Antibody Fv variants against a Camelineae TFIIS family protein

The binder covered a mostly helical surface of a transcription elongation factor (TFIIS) family protein from Camelineae. Charged and hydrophobic side chains mingled there, next to a loop bearing aromatic residues.

Target sequence: MAFSDDLPPPPRVNDHVKTRRNRKRRTIKTKQLEELISTATRAAHVARDKGFYIVSPEAIQCVEILRHMRTLPLNARLITKTDGLRVLLFLSKNGNPKIRSESKAVIDHWKSILHTKVH

Starting Fv: VH: QVQLVQSGAEVKKPGSSVKVSCKASGGTFNGYGVHWVRQAPGQGLEWMGIIGIVDGETYYNQRFKGRVTITADESTSTAYMELSSLRSEDTAVYYCARGGDSYSSVTALAVWGQGTLVTVSS VL: DIVMTQTPLSLSVTPGQPASISCRSSQSLDLDKKYTDLHWYLQKPGQSPQLLIYEVSNRFSGVPDRFSGSGSGTDFTLKISRVEAEDVGVYYCMQSLQYPRTFGQGTKLEIK

Co-folded model of the target and the binder:
């Protein structure tokens, strides 16, 4: 599925790395994650104020980004550095019904990553 | 160039209800939420709630404690606000408003109706 | 609820002079690094409110360039570089970060 014009492409591996597949999941830059979070957040806000309906282009875009974020190879430092859980908690309370449920799914996944780090 | 045209002024007795309409002219509400804002004489603006015109989903300011009901008719691009159990302090001008057309202006109130005066008196 | 506080509540200005209105929110209005959900309205005598500035600093269509907005976080300012007679009315800030939407108390601008 193609991302919207405002959505950055999936992260690319470093050109200097010989074993690209082993590092691809670990090379996502902070700015790339920040842009995904920002794009999802604004799309959710727009969708809420444009009439709350689940199938608006902005609602679809937000859901697609949230689902993508569940699949990213993230670590606790990246999640903490971007302040992403605060934003996702906001969306889980203030988005349309679909966005709220998808935000909760990302939160649960990211909390699992953070909990493992603590231990 | 959408215009929001509201129903005319009303005089009501305490304890009754009022229903104000807001119709889009020269455009539609489809894809936008409709907000209701009131202003008592000599006072500031008070946000009452919003409805999504297509899906009918609403959020209300809890200050009104279930006295406000916002509805919509998508086919006529008309939103309605009903305020029940009227009190004299509900005397106000009631406005409808819609967000802007751009990604960055949609959360602002860019288009306003002309206002509907509701007077509550014995 | 987010409380919006405007200062001053009343402002009397000689035509051609600048005016400045402050709006402070009880919590940050920054949605993220790109968007801050703060807007300004003018209500002229006997009229409906009209949007002046959206997202802190963007002039709405038809708004003269003598109007400008600035700020971030909890502190915001509306400036009029040279006040004209048609600028008379009450100015409101509003947050759109969350429901309920809330407005400042208003700042009444008058001509001396």
């Amino acid at each position: 599925m193609a991302f919207s014009d405002d959505l950055p492409p999936p992260p690319r591996v470093n050109d200097h790395v010989k074993t690209r597949r082993n590092r691809k999941r670990r090379t996502i830059k902070t700015k790339q994650l920040e842009e995904l979070i920002s794009t999802a957040t604004r799309a959710a806000h727009v969708a809420r104020d444009k009439g709350f309906y689940i199938v608006s282009p902005e609602a679809i875009q937000c859901v697609e980004i949230l689902r993508h974020m569940r699949t990213l190879p993230l670590n606790a430092r990246l999640i903490t550095k971007t302040d992403g859980l605060r934003v996702l908690l906001f969306l889980s309370k203030n988005g349309n019904p679909k966005i709220r449920s998808e935000s909760k799914a990302v939160i649960d996944h990211w909390k699992s990553i953070l909990h493992t780090k603590v231990h | 160039q959408v215009q929001l045209v509201q129903s005319g002024a009303e005089v009501k007795k305490p304890g009754s209800s009022v229903k104000v309409s807001c119709k889009a002219s020269g455009g539609t509400f489809n894809g936008y939420g409709v907000h209701w804002v009131r202003q008592a004489p000599g006072q500031g603006l008070e946000w009452m709630g919003i409805i999504g015109i297509v899906d009918g989903e609403t959020y209300y300011n809890q200050r009104f404690k279930g006295r406000v009901t916002i509805t919509a008719d998508e086919s006529t691009s008309t939103a309605y606000m009903e305020l029940s159990s009227l009190r004299s302090e509900d005397t106000a001008v009631y406005y409808c408003a819609r967000g802007g057309d751009s990604y960055s202006s949609v959360t602002a109130l860019a288009v306003w109706g002309q206002g509907t005066l509701v007077t509550v008196s014995s | 609820d987010i409380v919006m506080t405007q200062t001053p509540l009343s402002l009397s200005v000689t035509p051609g002079q600048p005016a400045s209105i402050s709006c402070r929110s009880s919590q940050s209005l920054d949605l993220d690094k790109k968007y801050t959900d703060l807007h300004w309205y003018l209500q002229k005598p006997g009229q409906s409110p009209q949007l002046l500035i959206y997202e802190v600093s963007n002039r709405f269509s038809g708004v003269p360039d003598r109007f400008s907005g600035s700020g971030s976080g909890t502190d915001f300012t509306l400036k009029i570089s040279r006040v004209e007679a048609e600028d008379v009315g009450v100015y409101y800030c509003m947050q759109s970060l969350q429901y309920p939407r809330t407005f400042g108390q208003g700042t009444k601008l008058e001509i001396k």

All structures and changes in binding came from computation, with nothing measured. Numbering runs sequentially along each chain instead of following an antibody scheme. Each variant was made from, and compared with, the baseline, meaning the best design up to that point.

Variant 1. Heavy-chain Y103L was combined with light-chain K34R and R101A. Y103 had contacted target R42, A43 and V46, while K34 and R101 formed salt bridges with target E35 and D49, respectively. The modelled interaction got weaker. No reliable complex emerged, though losing the charge facing D49 may have contributed.

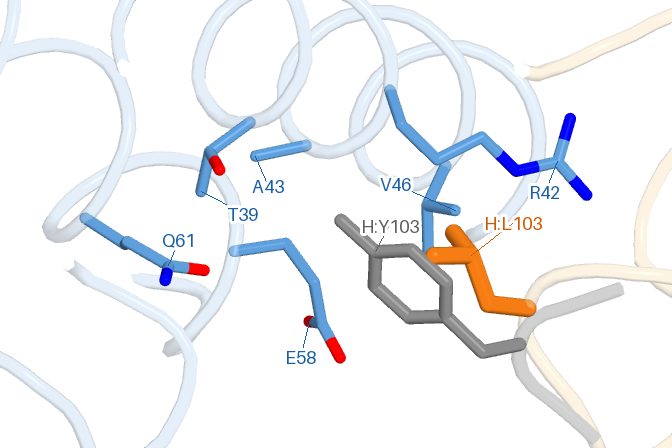
Heavy-chain Y103L, overlaid on the earlier pose near target R42 and V46, with the old side chain gray, the new orange and target residues blue. Only one of the repeated predictions is pictured each time, with dashes for its possible hydrogen bonds; a bond that most other predictions lack is treated as absent in the text.

Variant 2. Light-chain K33H and D37S replaced a lysine resting against target E34 and an aspartate bonded to target R42 and H45. The pair was predicted to be deleterious. The binder's placement was uncertain, but serine could not have kept the R42 salt bridge.

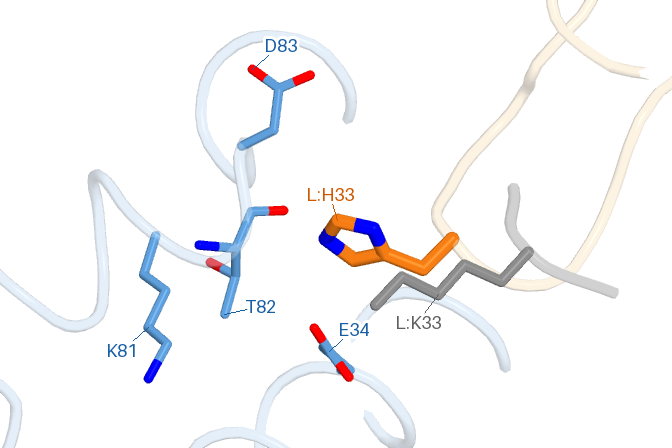
Light-chain K33H beside target E34 and K81.

Variant 3. Light-chain Y99V removed a tyrosine that lay against target R48 and hydrogen-bonded to D49. Predicted binding weakened, and no dependable structure resulted. The short, branched valine perhaps covered R48 poorly.

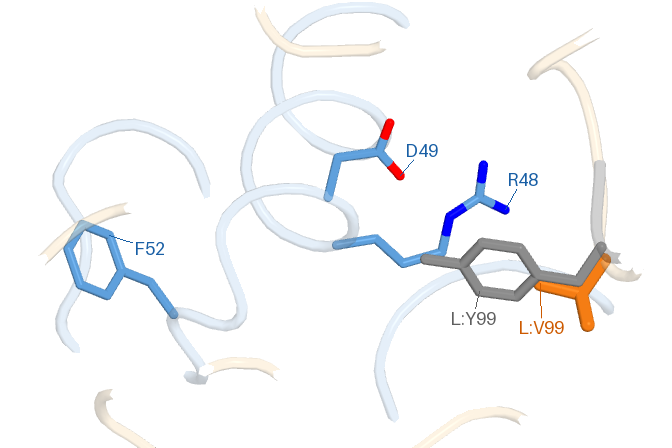
Light-chain Y99V near target R48, D49 and F52.

Variant 4. The light chain received D32L, K33H and S96T. D32 had hydrogen-bonded to target S38, K33 touched target E34, and the S96 backbone bonded to target R48. The set was predicted to be deleterious. Without a trustworthy model, the cause stayed open.

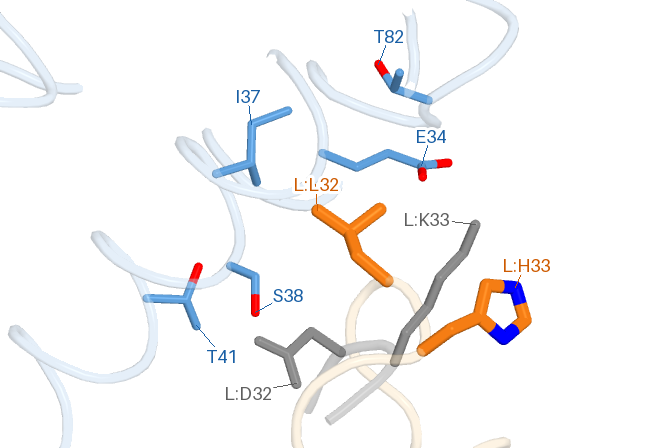
Light-chain D32L and K33H near target E34 and S38.

Variant 5. Heavy-chain Y59T and Y103F accompanied light-chain L31G. Y59 had lacked a consistent partner, Y103 met target R42, A43 and V46, and L31 nestled against target T41, H45 and F90. The modelled interaction weakened. Its geometry was unresolved, leaving lost leucine packing as only one possible explanation.

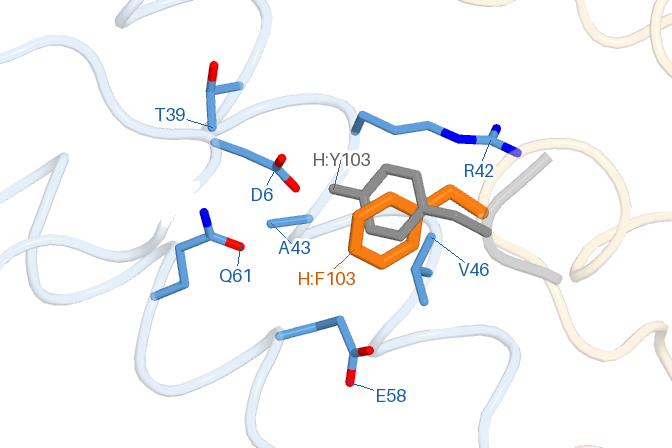
Heavy-chain Y103F, overlaid on the earlier pose near target R42, A43 and V46.

Variant 6. Light-chain D32T and R101K altered the hydrogen-bond partner of target S38 and the salt-bridge partner of target D49. The modelled interaction got much stronger, and this became the baseline. T32 sat against target S38 and T41, while K101 kept the bridge, still near the positive target R48. Some bonds to target R42 disappeared elsewhere. Threonine's methyl group may have suited the helix surface, but neither mutation was tested alone.

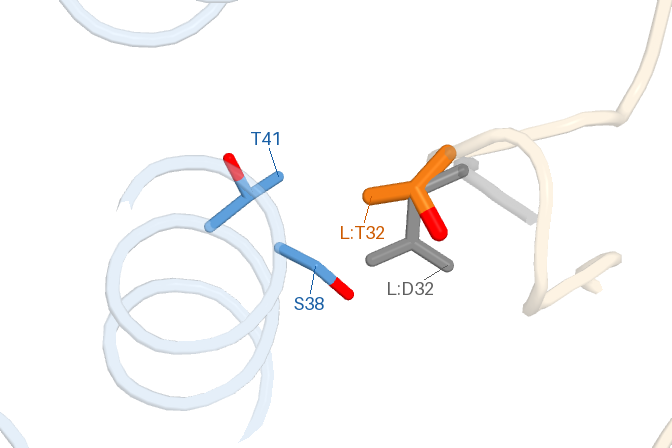
Light-chain D32T beside target S38 and T41.

Variant 7. Light-chain K33A removed a lysine that now formed a salt bridge with target E34. The mutation was predicted to be neutral and was not kept. Alanine made no lasting contact, suggesting that the bridge contributed little, as is common for solvent-exposed charge pairs.

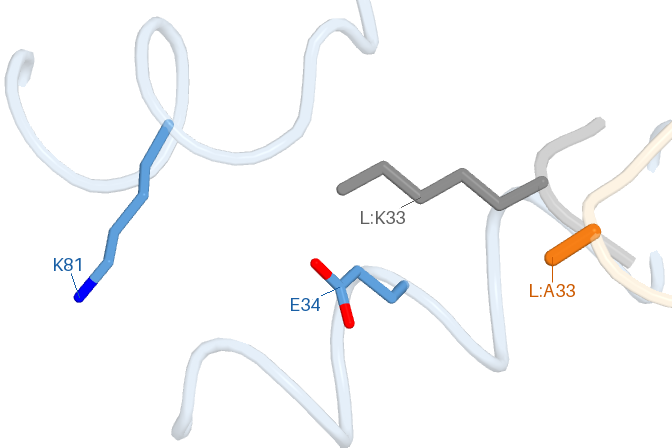
Light-chain K33A near target E34 and K81.

Variant 8. Heavy-chain D55N changed an aspartate hydrogen-bonded to the backbone of target F52 and Y53. Computed binding held about level, and the baseline stood. Asparagine only grazed those residues, so the bonds were probably dispensable.

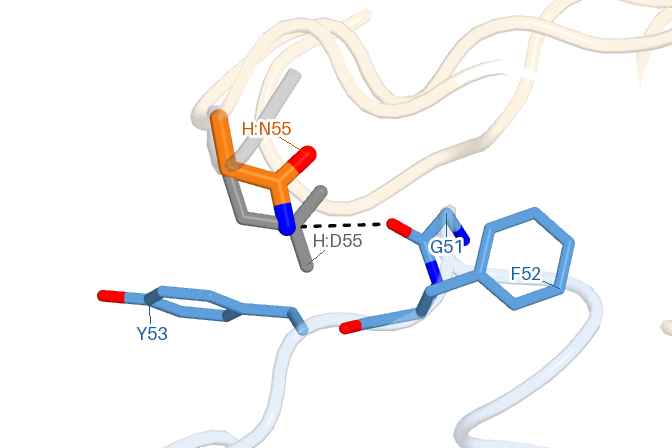
Heavy-chain D55N beside target G51, F52 and Y53.

Variant 9. Heavy-chain Y103T came with light-chain Q98L and Y99L. Y103 had leaned on target R42, V46 and E58, Q98 brushed target R48 and N94, and Y99 engaged target R48, D49 and F52. Predicted to be beneficial, all three were carried forward. T103 retained V46 and bonded to R42 through its own backbone, L98 reached target F90, and L99 still covered R48 and F52. Better hydrophobic fit plausibly outweighed the lost Y99 hydrogen bonds, although credit could not be divided.

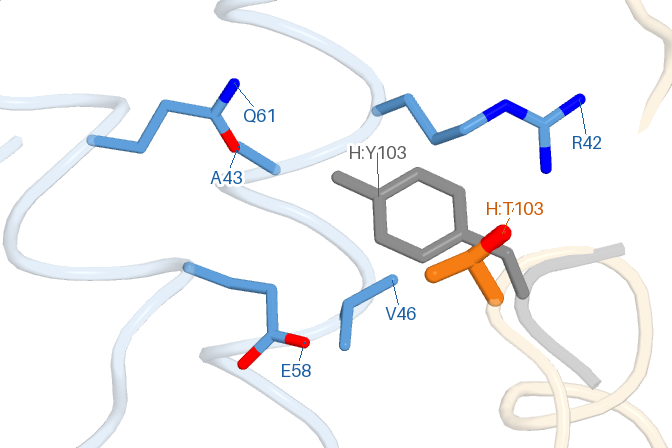
Heavy-chain Y103T near target R42, V46 and E58.

Variant 10. Heavy-chain I50Q and light-chain L97D replaced side chains lying against target D49 and F90, respectively. A much weaker modelled interaction followed. Q50 hydrogen-bonded to target R48 and D49, while D97 made a backbone bond to target H45 and left F90. The new polar bonds apparently could not repay the lost hydrophobic packing.

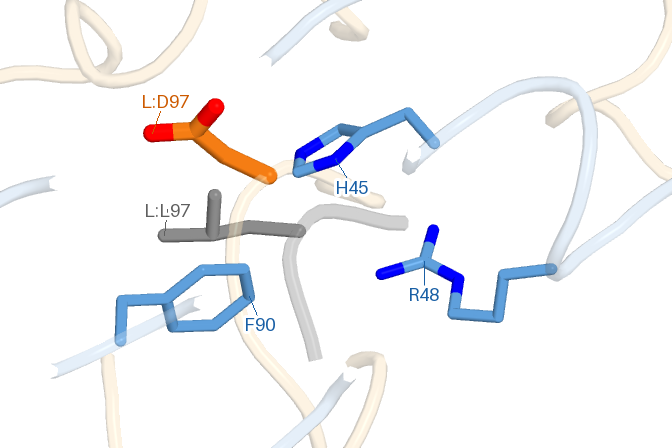
Light-chain L97D near target H45, R48 and F90.

Variant 11. Light-chain K101N neutralized the lysine that paired with target D49 close to R48. This was predicted to be deleterious. Asparagine merely skimmed R48 and lost the salt bridge, implying that attraction to D49 had outweighed repulsion from R48.

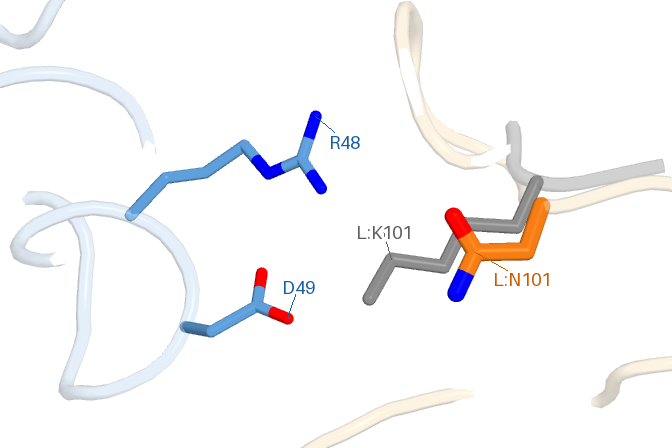
Light-chain K101N beside target R48 and D49.

Variant 12. Light-chain L31G removed a leucine seated on target T41, V87 and F90, with its backbone bonded to R86. The modelled interaction got far weaker. Glycine kept only a faint contact with T41. The likely cost was an uncovered hydrophobic patch, perhaps compounded by a more flexible loop.

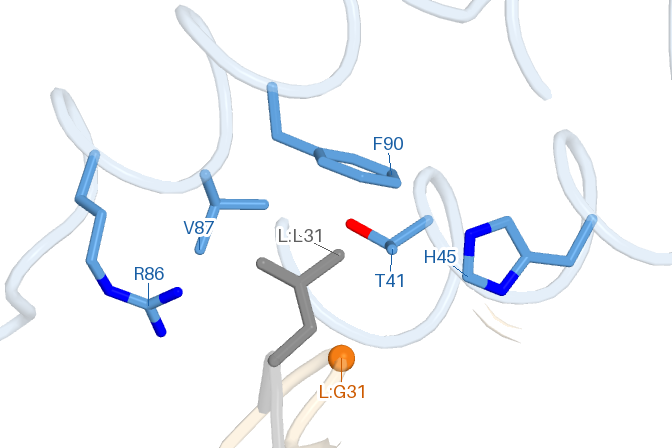
Light-chain L31G among target T41, R86, V87 and F90.

Variant 13. Light-chain L31R changed that same leucine, while heavy-chain D55T replaced an aspartate bonded to the target Y53 backbone. Together they were predicted to be neutral, and neither was retained. R31 lay along target T41 and H45, hydrogen-bonded to H45 and kept the R86 bond, despite nearing the positive R42. T55 met target G51 and F52. Arginine's long aliphatic stem may have partly stood in for leucine.

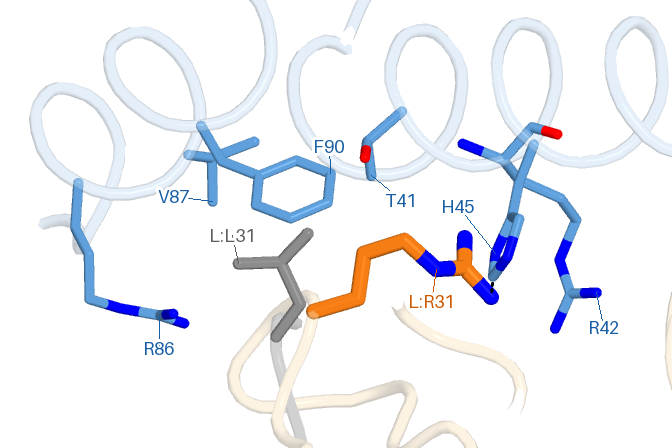
Light-chain L31R near target T41, R42, H45 and R86.

Variant 14. Heavy-chain G33Y joined light-chain L31T and L98Q. G33 had bonded backbone to backbone with target D49, and both leucines touched target F90. The combination was predicted to be strongly deleterious. No credible arrangement was found; crowding at the former glycine and poorer coverage of F90 were both possible causes.

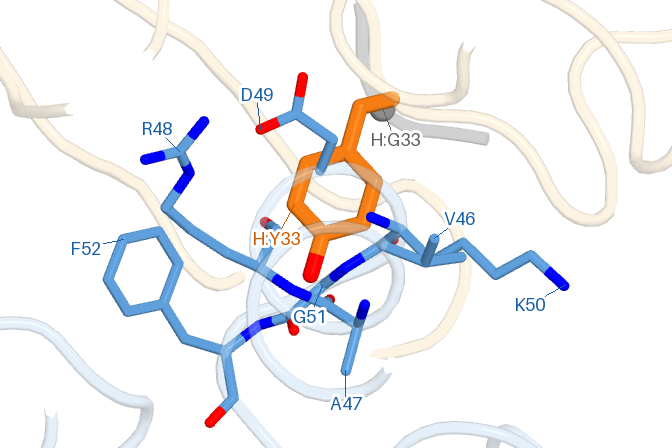
Heavy-chain G33Y, overlaid on the earlier pose near target D49 and K50.

Variant 15. Heavy-chain T107Q lengthened a side chain resting on target H45 and D49. The modelled interaction was essentially unchanged, so threonine stayed. Glutamine kept H45 and hydrogen-bonded to target R48, but light-chain D37 lost its bond to H45, possibly cancelling the gain.

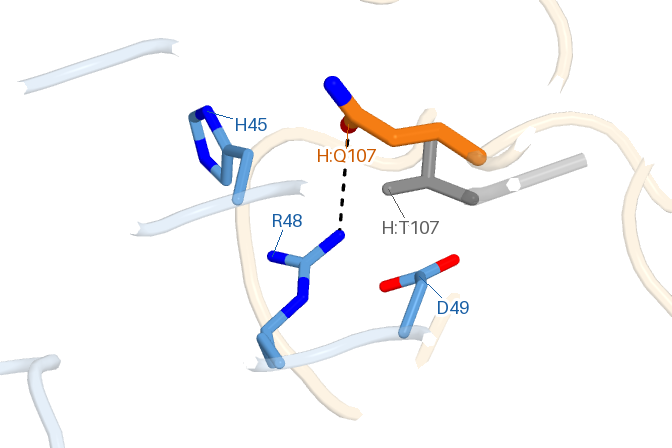
Heavy-chain T107Q beside target H45, R48 and D49.

Variant 16. Heavy-chain I50H and E57R replaced an isoleucine against target D49 and a glutamate at the fringe of target F52 and Y53. The prediction was neutral, leaving the baseline in place. H50 bonded to the target R48 backbone, and R57 scarcely reached target G51. Contacts seemed to have been traded without net benefit.

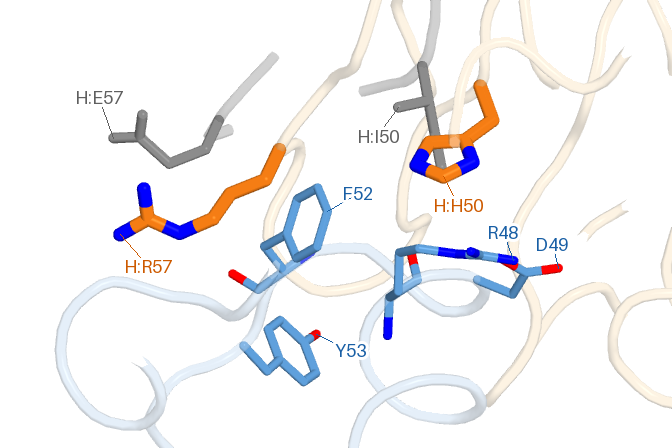
Heavy-chain I50H and E57R near target R48, D49, F52 and Y53.

Variant 17. Light-chain D37Y replaced an aspartate hydrogen-bonded to target H45. The modelled interaction got stronger, and the mutation was kept. Tyrosine hydrogen-bonded to target R42 and H45 and also pressed against H45, although light-chain Y35 gave up some contacts. The ring probably filled space that aspartate had left open while preserving polar bonding.

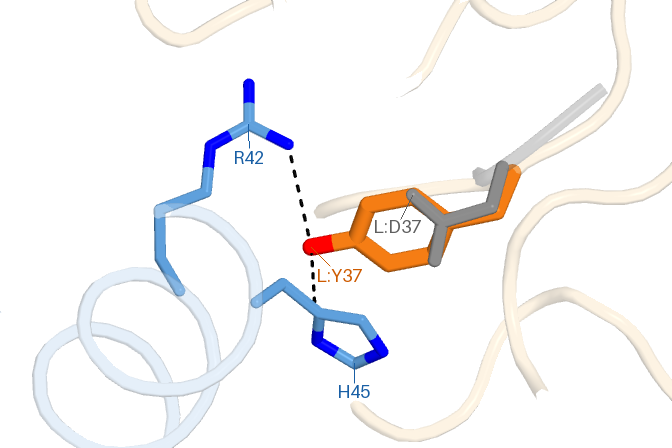
Light-chain D37Y beside target R42 and H45.

Variant 17 was the best design overall, with a confidently modelled interface and far stronger predicted binding than the start. It carried heavy-chain Y103T and light-chain D32T, D37Y, Q98L, Y99L and R101K.

Final Fv: VH: QVQLVQSGAEVKKPGSSVKVSCKASGGTFNGYGVHWVRQAPGQGLEWMGIIGIVDGETYYNQRFKGRVTITADESTSTAYMELSSLRSEDTAVYYCARGGDSTSSVTALAVWGQGTLVTVSS VL: DIVMTQTPLSLSVTPGQPASISCRSSQSLDLTKKYTYLHWYLQKPGQSPQLLIYEVSNRFSGVPDRFSGSGSGTDFTLKISRVEAEDVGVYYCMQSLLLPKTFGQGTKLEIK

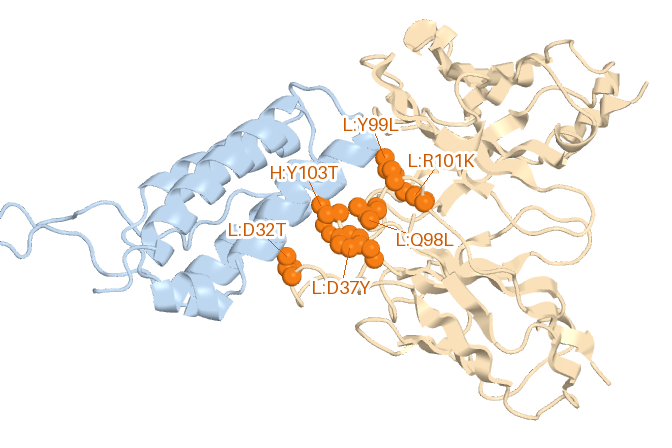
The whole final complex, with the target pale blue, the binder pale orange and side chains that differ from the start as orange spheres.

For this target, the predictions most clearly favored three light-chain features: a substantial side chain such as leucine at 31, over target T41, V87 and F90; tyrosine at 37, against target R42 and H45; and a positive charge at 101, facing target D49. Combined mutations gave less direct support to light-chain leucines at 97 and 98 on target F90 and at 99 on target R48 and F52. The same held for threonines at light-chain 32 and heavy-chain 103, and for glycine at heavy-chain 33. Light-chain 33 and heavy-chain 55 and 107 tolerated the single mutations tried. The predictions disfavored glycine at light-chain 31, valine at light-chain 99, an uncharged partner for target D49, and variants that put small polar or acidic side chains in place of the leucines around target F90.